Interviewer: Which surface does this minibinder cover on its target, a small monomeric GTPase from Chytridiomycota incertae sedis?

Designer: An exposed strand edge, the helices beside it and a stretch near the N-terminus. The binder's third strand pairs with that edge, and its helix lies alongside. All structures and binding outcomes here are computed, and none has been measured.

Interviewer: The target is: MVATTEAPANTSALEAKKVVVVGSASSGKSALVQRNKSSLKIWCCGGHERYRALLEQFFVGASAVILCFDMLSTQSFQELPFWYNEFKRNSPDALAIIVGTKSDDADSIKVPVQDALKQAKEWSVEFRAVSSKTGMNVTELFDHVMTNLP

The starting binder is: SDYDLYNAIEEEIVSEFEGFYLNEEDLTIEYDRDDDYVRITVDARFTDKDGDILDLEMVMVIPLN

Modelled complex:
């Protein structure tokens, strides 16, 4: 059952632009999404899914796609091509951004920024490093999304 | 109204996925409010015939100012 303080008065939130956040299960997607304060409708999946029909529905109507990985996890970065291909197959006209999470722990970083920048360049998308823990660059990310939605 | 928003959310989340289903207990909607906004967090757990699980989360924000 839902633990809430108060339900909102109308359905206008459902008219917000749809943003889809994808990435491995450990990529920090949910923590990032929970930091958003912009008027966006953000869909986030568990990261284990490979069911093509469901992924097609997940991407329907997306104005933006965030390809999320954990900067402390090389495996999460190595999984990005799968998610990039799903984005290209299902919503290729959406704004796409690679986002590296947990960037606040510089000493523990396993994915060098240069590797992420190289991947972003190869895919002709932007890369942004953020920290959901400290809030570093999160507002800037969502402001960028809001400004550049198609 | 509350019913209008709940039904609209349920309709958007509950879609016809071939091979998946959503039980009533597998959909939760939470409202988290502060002075500046209301966050709506929707969690849905779909199950297929083989017992494989898909977790979906949708998050929306309504500014209050």
């Amino acid at each position: 059952m839902v633990a809430t303080t108060e339900a909102p008065a109308n359905t206008s939130a459902l008219e917000a632009k749809k943003v889809v956040v994808v990435g491995s299960a450990s990529s920090g997607k949910s923590a990032l999404v929970q930091r958003n304060k912009s008027s966006l409708k953000i869909w986030c999946c568990g990261g284990h899914e490979r069911y093509r029909a469901l992924l097609e529905q997940f991407f329907v109507g997306a104005s933006a796609v965030i390809l999320c990985f954990d900067m402390l996890s090389t495996q999460s970065f190595q999984e990005l091509p799968f998610w990039y291909n799903e984005f290209k197959r299902n919503s290729p006209d959406a704004l796409a951004i690679i986002v590296g999470t947990k960037s606040d722990d510089a000493d523990s970083i396993k994915v060098p920024v240069q590797d992420a920048l190289k991947q972003a360049k190869e895919w002709s998308v932007e890369f942004r490093a953020v920290s959901s823990k400290t809030g570093m660059n999160v507002t800037e990310l969502f402001d960028h999304v809001m400004t550049n939605l198609p | 109204s509350d019913y209008d928003l709940y039904n609209a959310i349920e309709e958007e989340i509950v879609s016809e996925f071939e091979g998946f289903y959503l039980n009533e207990e597998d959909l939760t909607i939470e409202y988290d409010r502060d002075d500046d906004y209301v966050r709506i967090t929707v969690d849905a757990r779909f199950t297929d015939k083989d017992g494989d699980i898909l977790d979906l989360e949708m998050v929306m924000v309504i500014p209050l100012n």

Each mutant builds on the best design so far, and substitutions always refer to the binder. Take S1D with M58Y. Ser1 grazes target Ala9, and Met58 rests on target Lys41 and Trp43. What affinity change is expected?

Designer: A decrease. The mutant has no reliable modelled pose, so its contacts are unknown. A rigid ring may fit less well than flexible methionine.

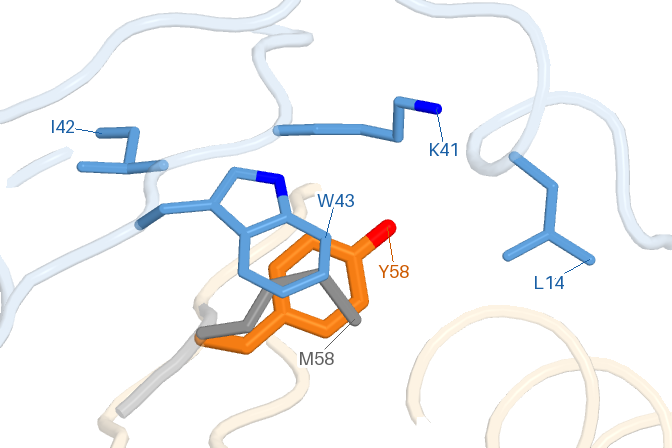
M58Y near target Lys41 and Trp43, with the old side chain gray, the new one orange and target residues blue. Dashes in these pictures mark polar contacts in a single prediction; the description keeps to bonds found in a majority of the models.

Interviewer: Are R33N, E57G and M60V bad news for predicted binding? Arg33 forms a salt bridge with target Glu6, Glu57 hydrogen-bonds to target Ser30 and pairs with Cys44, and Met60 contacts target Ala13, Leu14 and Lys41.

Designer: Yes, bad news, and the pose is uncertain. All three shorten a contacting side chain, and glycine may also loosen the pairing strand.

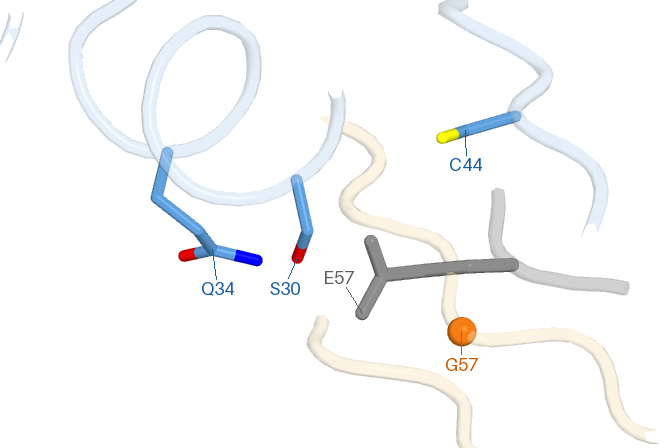
E57G laid onto the earlier pose, near target Ser30, Gln34 and Cys44.

Interviewer: M58Y, M60Y and V61M replace both those methionines and a valine touching target Lys37 and Ser38. Harmful or helpful?

Designer: Very harmful, by prediction. No dependable pose emerges, but three bulkier neighbors could crowd the strand pairing.

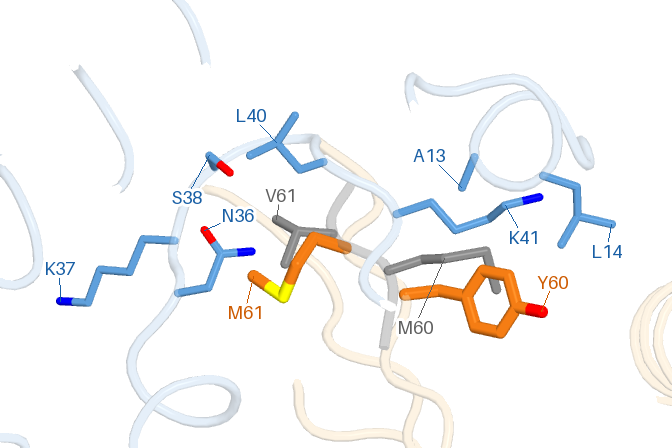
V61M and M60Y near target Ala13, Leu14, Lys37, Ser38 and Lys41.

Interviewer: Ser15 has no steady contact, while Arg39 hydrogen-bonds to the backbone of target Gln34 and Asn36. Do S15E and R39P make a weaker binder?

Designer: Yes, predicted weaker, with the placement unresolved. Proline cannot make arginine's bonds and tends to disrupt strands.

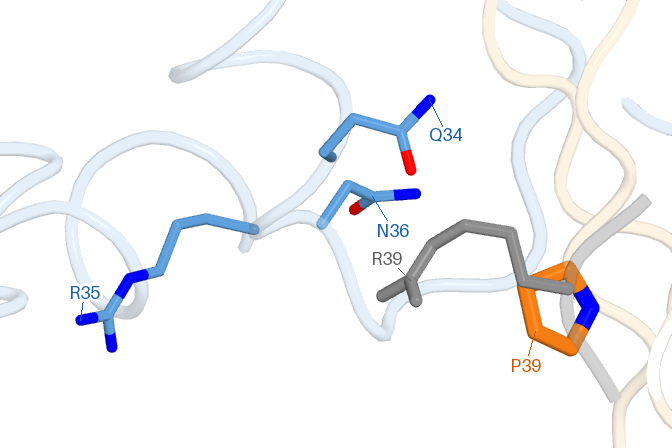
R39P laid onto the earlier pose, near target Gln34 and Asn36.

Interviewer: R39E changes that arginine too, alongside L5V, where leucine touches target Pro8 and Thr11. What is expected of affinity?

Designer: A decrease, again without a trustworthy pose. Like proline, glutamate cannot donate hydrogen bonds to backbone carbonyls, and valine has less reach than leucine. Either could matter.

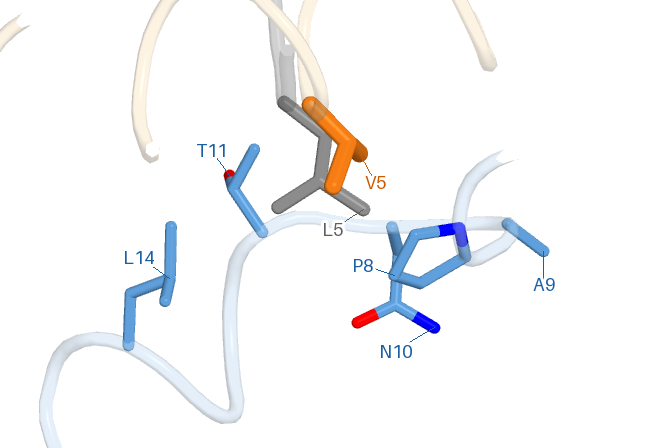
L5V near target Pro8 and Thr11.

Interviewer: Are M58A and V61Y bad news? They replace the methionine on target Lys41 and Trp43 and the valine by target Lys37 and Ser38.

Designer: Yes, in the prediction. The pose shifts: Tyr61 meets target Val33, Gln34 and Ile42, Ala58 makes only glancing contacts, and binder Leu5 leaves target Pro8 and Thr11. Removing bulk at one site and adding it at another may unseat the strand.

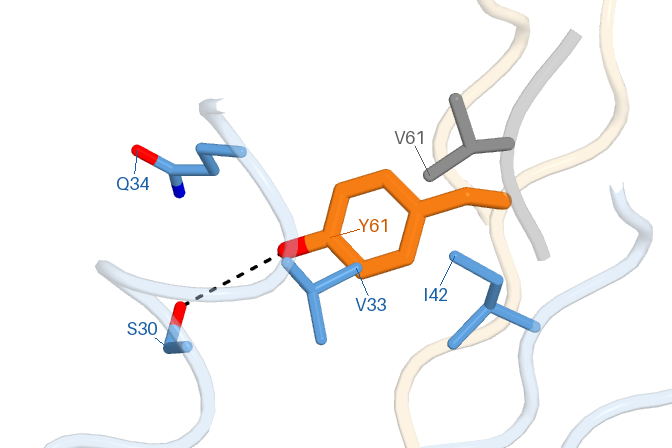
V61Y near target Val33, Gln34 and Ile42, with the old binder laid onto the new pose.

Interviewer: Glu30 brushes target Val2 and Thr4, binder Leu54 touches target Glu49 and Leu54, and Ile62 touches target Pro8 and Ala13. Are E30D, L54V and I62F harmful or helpful?

Designer: Harmful, as modelled. Asp30 has no steady partner, Val54 trades target Glu49 for His48, and Phe62 keeps the same neighbors. Binder Arg39 and Thr41 lose contacts with target Gln34, which may contribute, although Glu57 gains one.

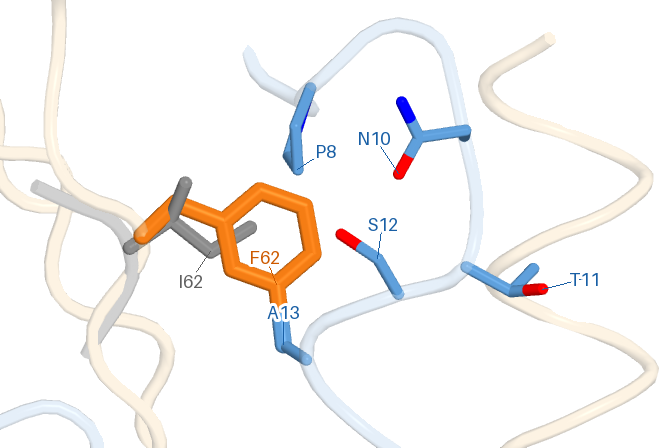
I62F near target Pro8 and Ala13.

Interviewer: Do E18K, D52P and I62V weaken binding? Glu18 has no steady contact, Asp52 hydrogen-bonds to target Tyr51, and Ile62 lies against target Pro8 and Ala13.

Designer: No, binding is predicted stronger, making this the best design so far. Lys18's backbone bonds to target Gln57, and Val62 keeps isoleucine's partners. Pro52 lets go of target Tyr51, but binder Ile53 takes it up and binder Leu54 reaches target Cys45. Proline may settle the loop leading into the strand, though its effect is not isolated.

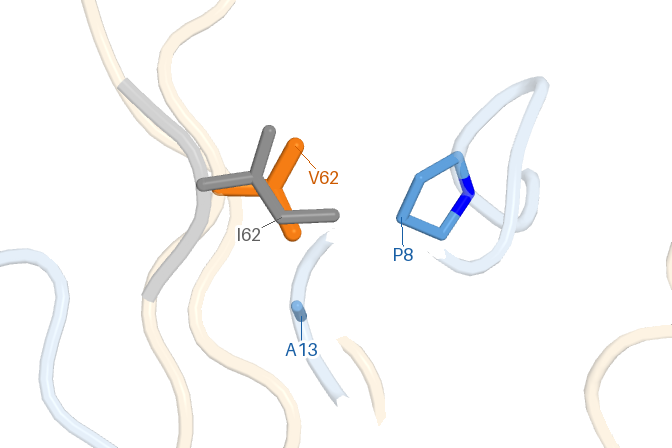
I62V near target Pro8 and Ala13.

Interviewer: What affinity change is expected from I13L and V62R? Ile13 now only skims target Trp43, and Val62 touches target Pro8 and Ala13.

Designer: An increase, so both carry forward. Leu13 sits against target Trp43, and Arg62 lies along target Ala9 and Asn10, bonding to Ala9's backbone. Binder Leu5 and Tyr31 release target Pro8. Leucine's shape may suit the tryptophan better, and arginine offers a hydrogen bond that the hydrophobic residues at 62 cannot.

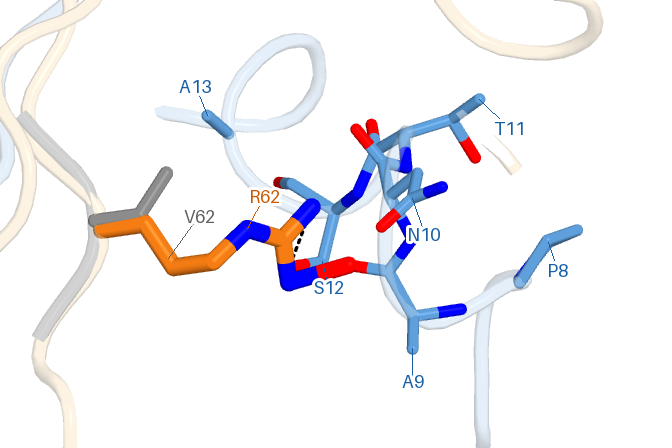
V62R near target Pro8, Ala9, Asn10 and Ala13.

Interviewer: Glu16 touches target Trp43, Glu30 has no steady partner, and Asp55 pairs with target Gly46. Are E16T, E30R and D55N bad news?

Designer: No, good news in the prediction, and this becomes the best design so far. Thr16 and Asn55 keep those contacts, Arg30 grazes target Gln34, and binder Phe17 gains target Phe58. The contacts explain little, but shedding three negative charges may help.

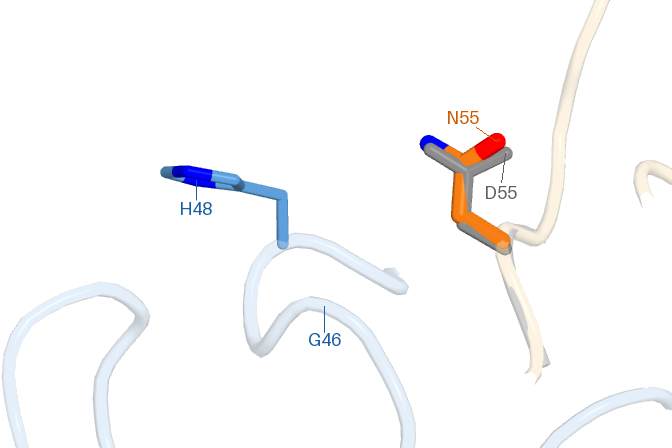
D55N near target Gly46 and His48.

Interviewer: Are I53W and M60W harmful or helpful? Ile53 covers target Tyr51 and Leu54, and Met60 meets target Ala13, Leu14 and Lys41.

Designer: Predicted to be very harmful. Trp53 turns to target Gly47 and His48, making new hydrogen bonds, and Trp60 keeps methionine's neighbors. But binder Leu5, Phe17 and Thr41 lose target Thr11, Leu54 and Gln34 respectively. The large rings may disturb the wider fit.

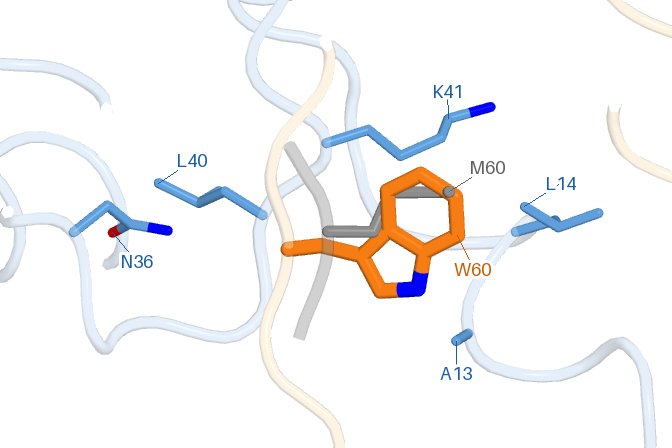
M60W near target Ala13, Leu14 and Lys41.

Interviewer: Do L5F, V38I and T47V make a weaker binder? Leu5 touches target Asn10, Thr11 and Leu14, and the other two have no steady contact.

Designer: No, predicted binding is essentially unchanged, so they are not kept. Phe5 has leucine's partners, suggesting room for a ring, and Ile38 and Val47 stay off the interface.

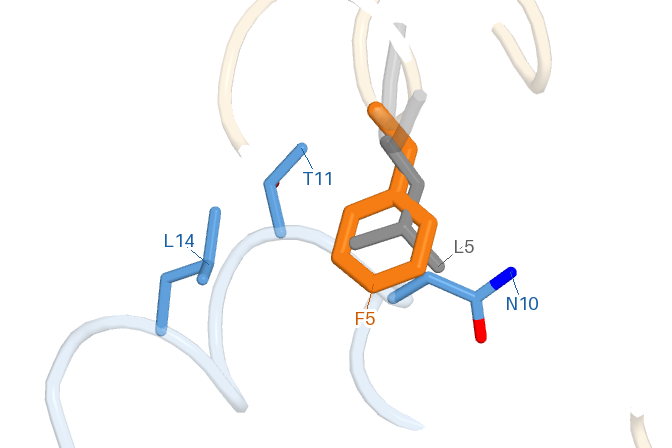
L5F near target Asn10, Thr11 and Leu14.

Interviewer: Now L5F, at that same site, joins E57L. Glu57 hydrogen-bonds to target Ser30 and Gln34 and pairs with Cys44. What affinity change is expected?

Designer: None to speak of, and neither is kept. Phe5 trades target Asn10 for Pro8. Leu57 preserves the backbone pairing and nestles against target Ser30, Val33 and Gln34. Packing may substitute for the lost hydrogen bonds, whereas glycine offers neither.

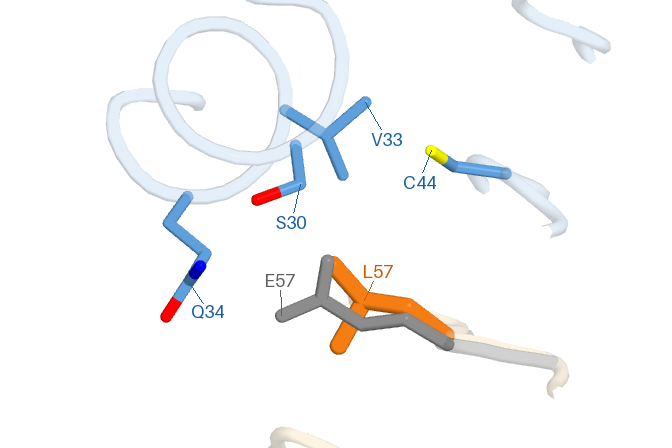
E57L near target Ser30, Val33, Gln34 and Cys44.

Interviewer: Ile9 touches target Leu14, and Thr28 has no steady contact. Are I9V and T28I bad news?

Designer: Neither good nor bad, by prediction, so the design stands. Val9 still reaches target Leu14 and Ile28 gains no partner, so a slightly smaller hydrophobe seems adequate at 9.

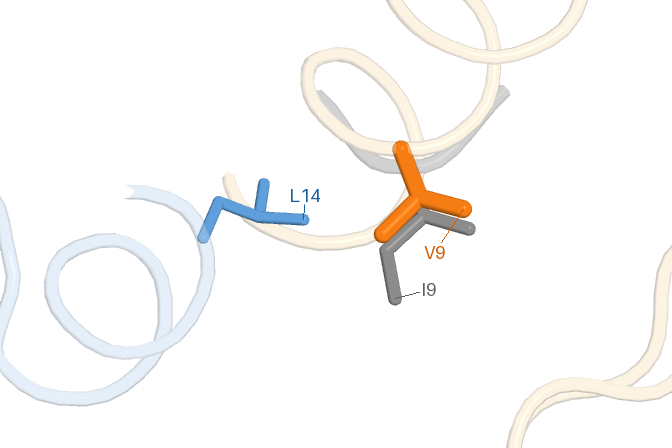
I9V beside target Leu14.

Interviewer: Are S1L, M58I and V59I harmful or helpful? Ser1's backbone bonds to target Asn10, Met58 rests on target Lys41 and Trp43, and Val59 touches target Val33 and pairs with Ile42.

Designer: Roughly neutral as computed, and not retained. Leu1 loses target Asn10, but binder Asp2 picks it up. Ile58 keeps target Trp43, and Ile59 keeps both of valine's contacts. Mid-sized aliphatic side chains seem to suit this strand.

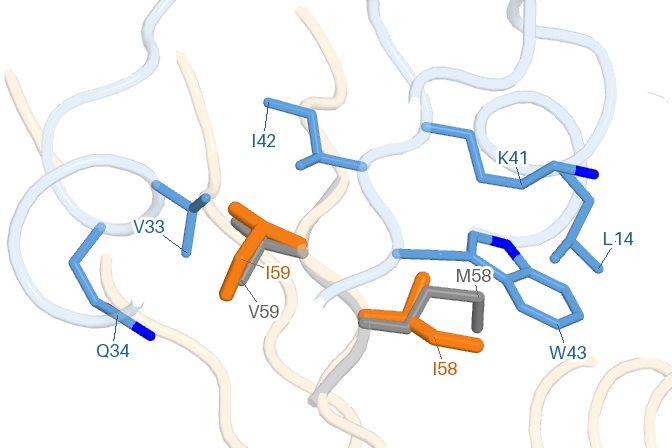
V59I and M58I near target Val33, Lys41, Ile42 and Trp43.

Interviewer: Do T16V, F17Y and V59Y weaken binding? Thr16 touches target Trp43, Phe17 sits among target Trp43, Leu54, Gln57 and Phe58, and Val59 meets target Val33 and Ile42.

Designer: Yes, it is predicted far weaker. Val16 adds target Gln57. Tyr17 bonds to the backbone of target Leu54 and Phe58 but no longer packs against Trp43 or Phe58. Tyr59 keeps its contacts and bonds to target Gln34, which binder Thr41 loses. The new hydrogen bonds may not repay the disturbed hydrophobic fit.

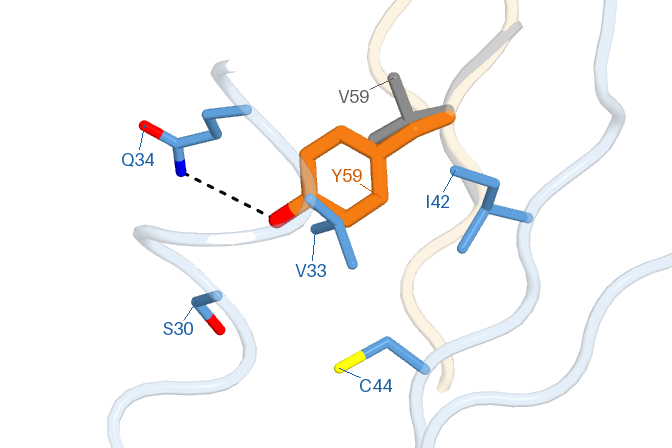
V59Y near target Val33, Gln34 and Ile42.

Interviewer: Which design comes out best overall?

Designer: The one carrying I13L, E16T, E18K, E30R, D52P, D55N and I62R. It has a confidently modelled interface and is predicted to bind far better than the start.

Its sequence is: SDYDLYNAIEEELVSTFKGFYLNEEDLTIRYDRDDDYVRITVDARFTDKDGPILNLEMVMVRPLN

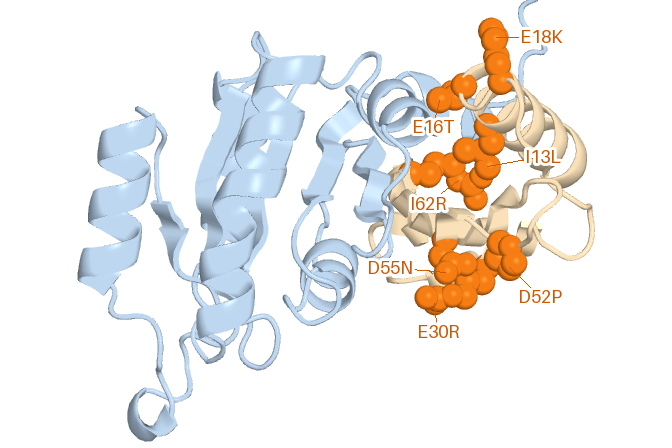
The final complex, with the target pale blue, the binder pale orange and side chains differing from the start as orange spheres.

Interviewer: What does this target want from a binder?

Designer: The predictions favor a strand whose positions 55, 57 and 59 pair with target Gly46, Cys44 and Ile42. They favor hydrophobic cover for target Trp43 from binder Leu13, Phe17, Leu56 and Met58, and for target Leu14 from positions 5, 9 and 60. Binder Ile53 and Leu54 cover target Leu54, while binder Glu12 forms a salt bridge with target Lys41, and Arg39 and Thr41 hydrogen-bond to target Gln34. Arginine at 62 and fewer acidic residues accompany the predicted gains.

There appears to be room for phenylalanine at 5, valine at 9, leucine at 57 and isoleucine at 58 or 59. The predictions disfavor aromatic rings at 58 through 62, sharply trimming 57 or 58, and replacing Arg39 or Met60. Because the substitutions come in groups, these are patterns, with no single one shown to be responsible.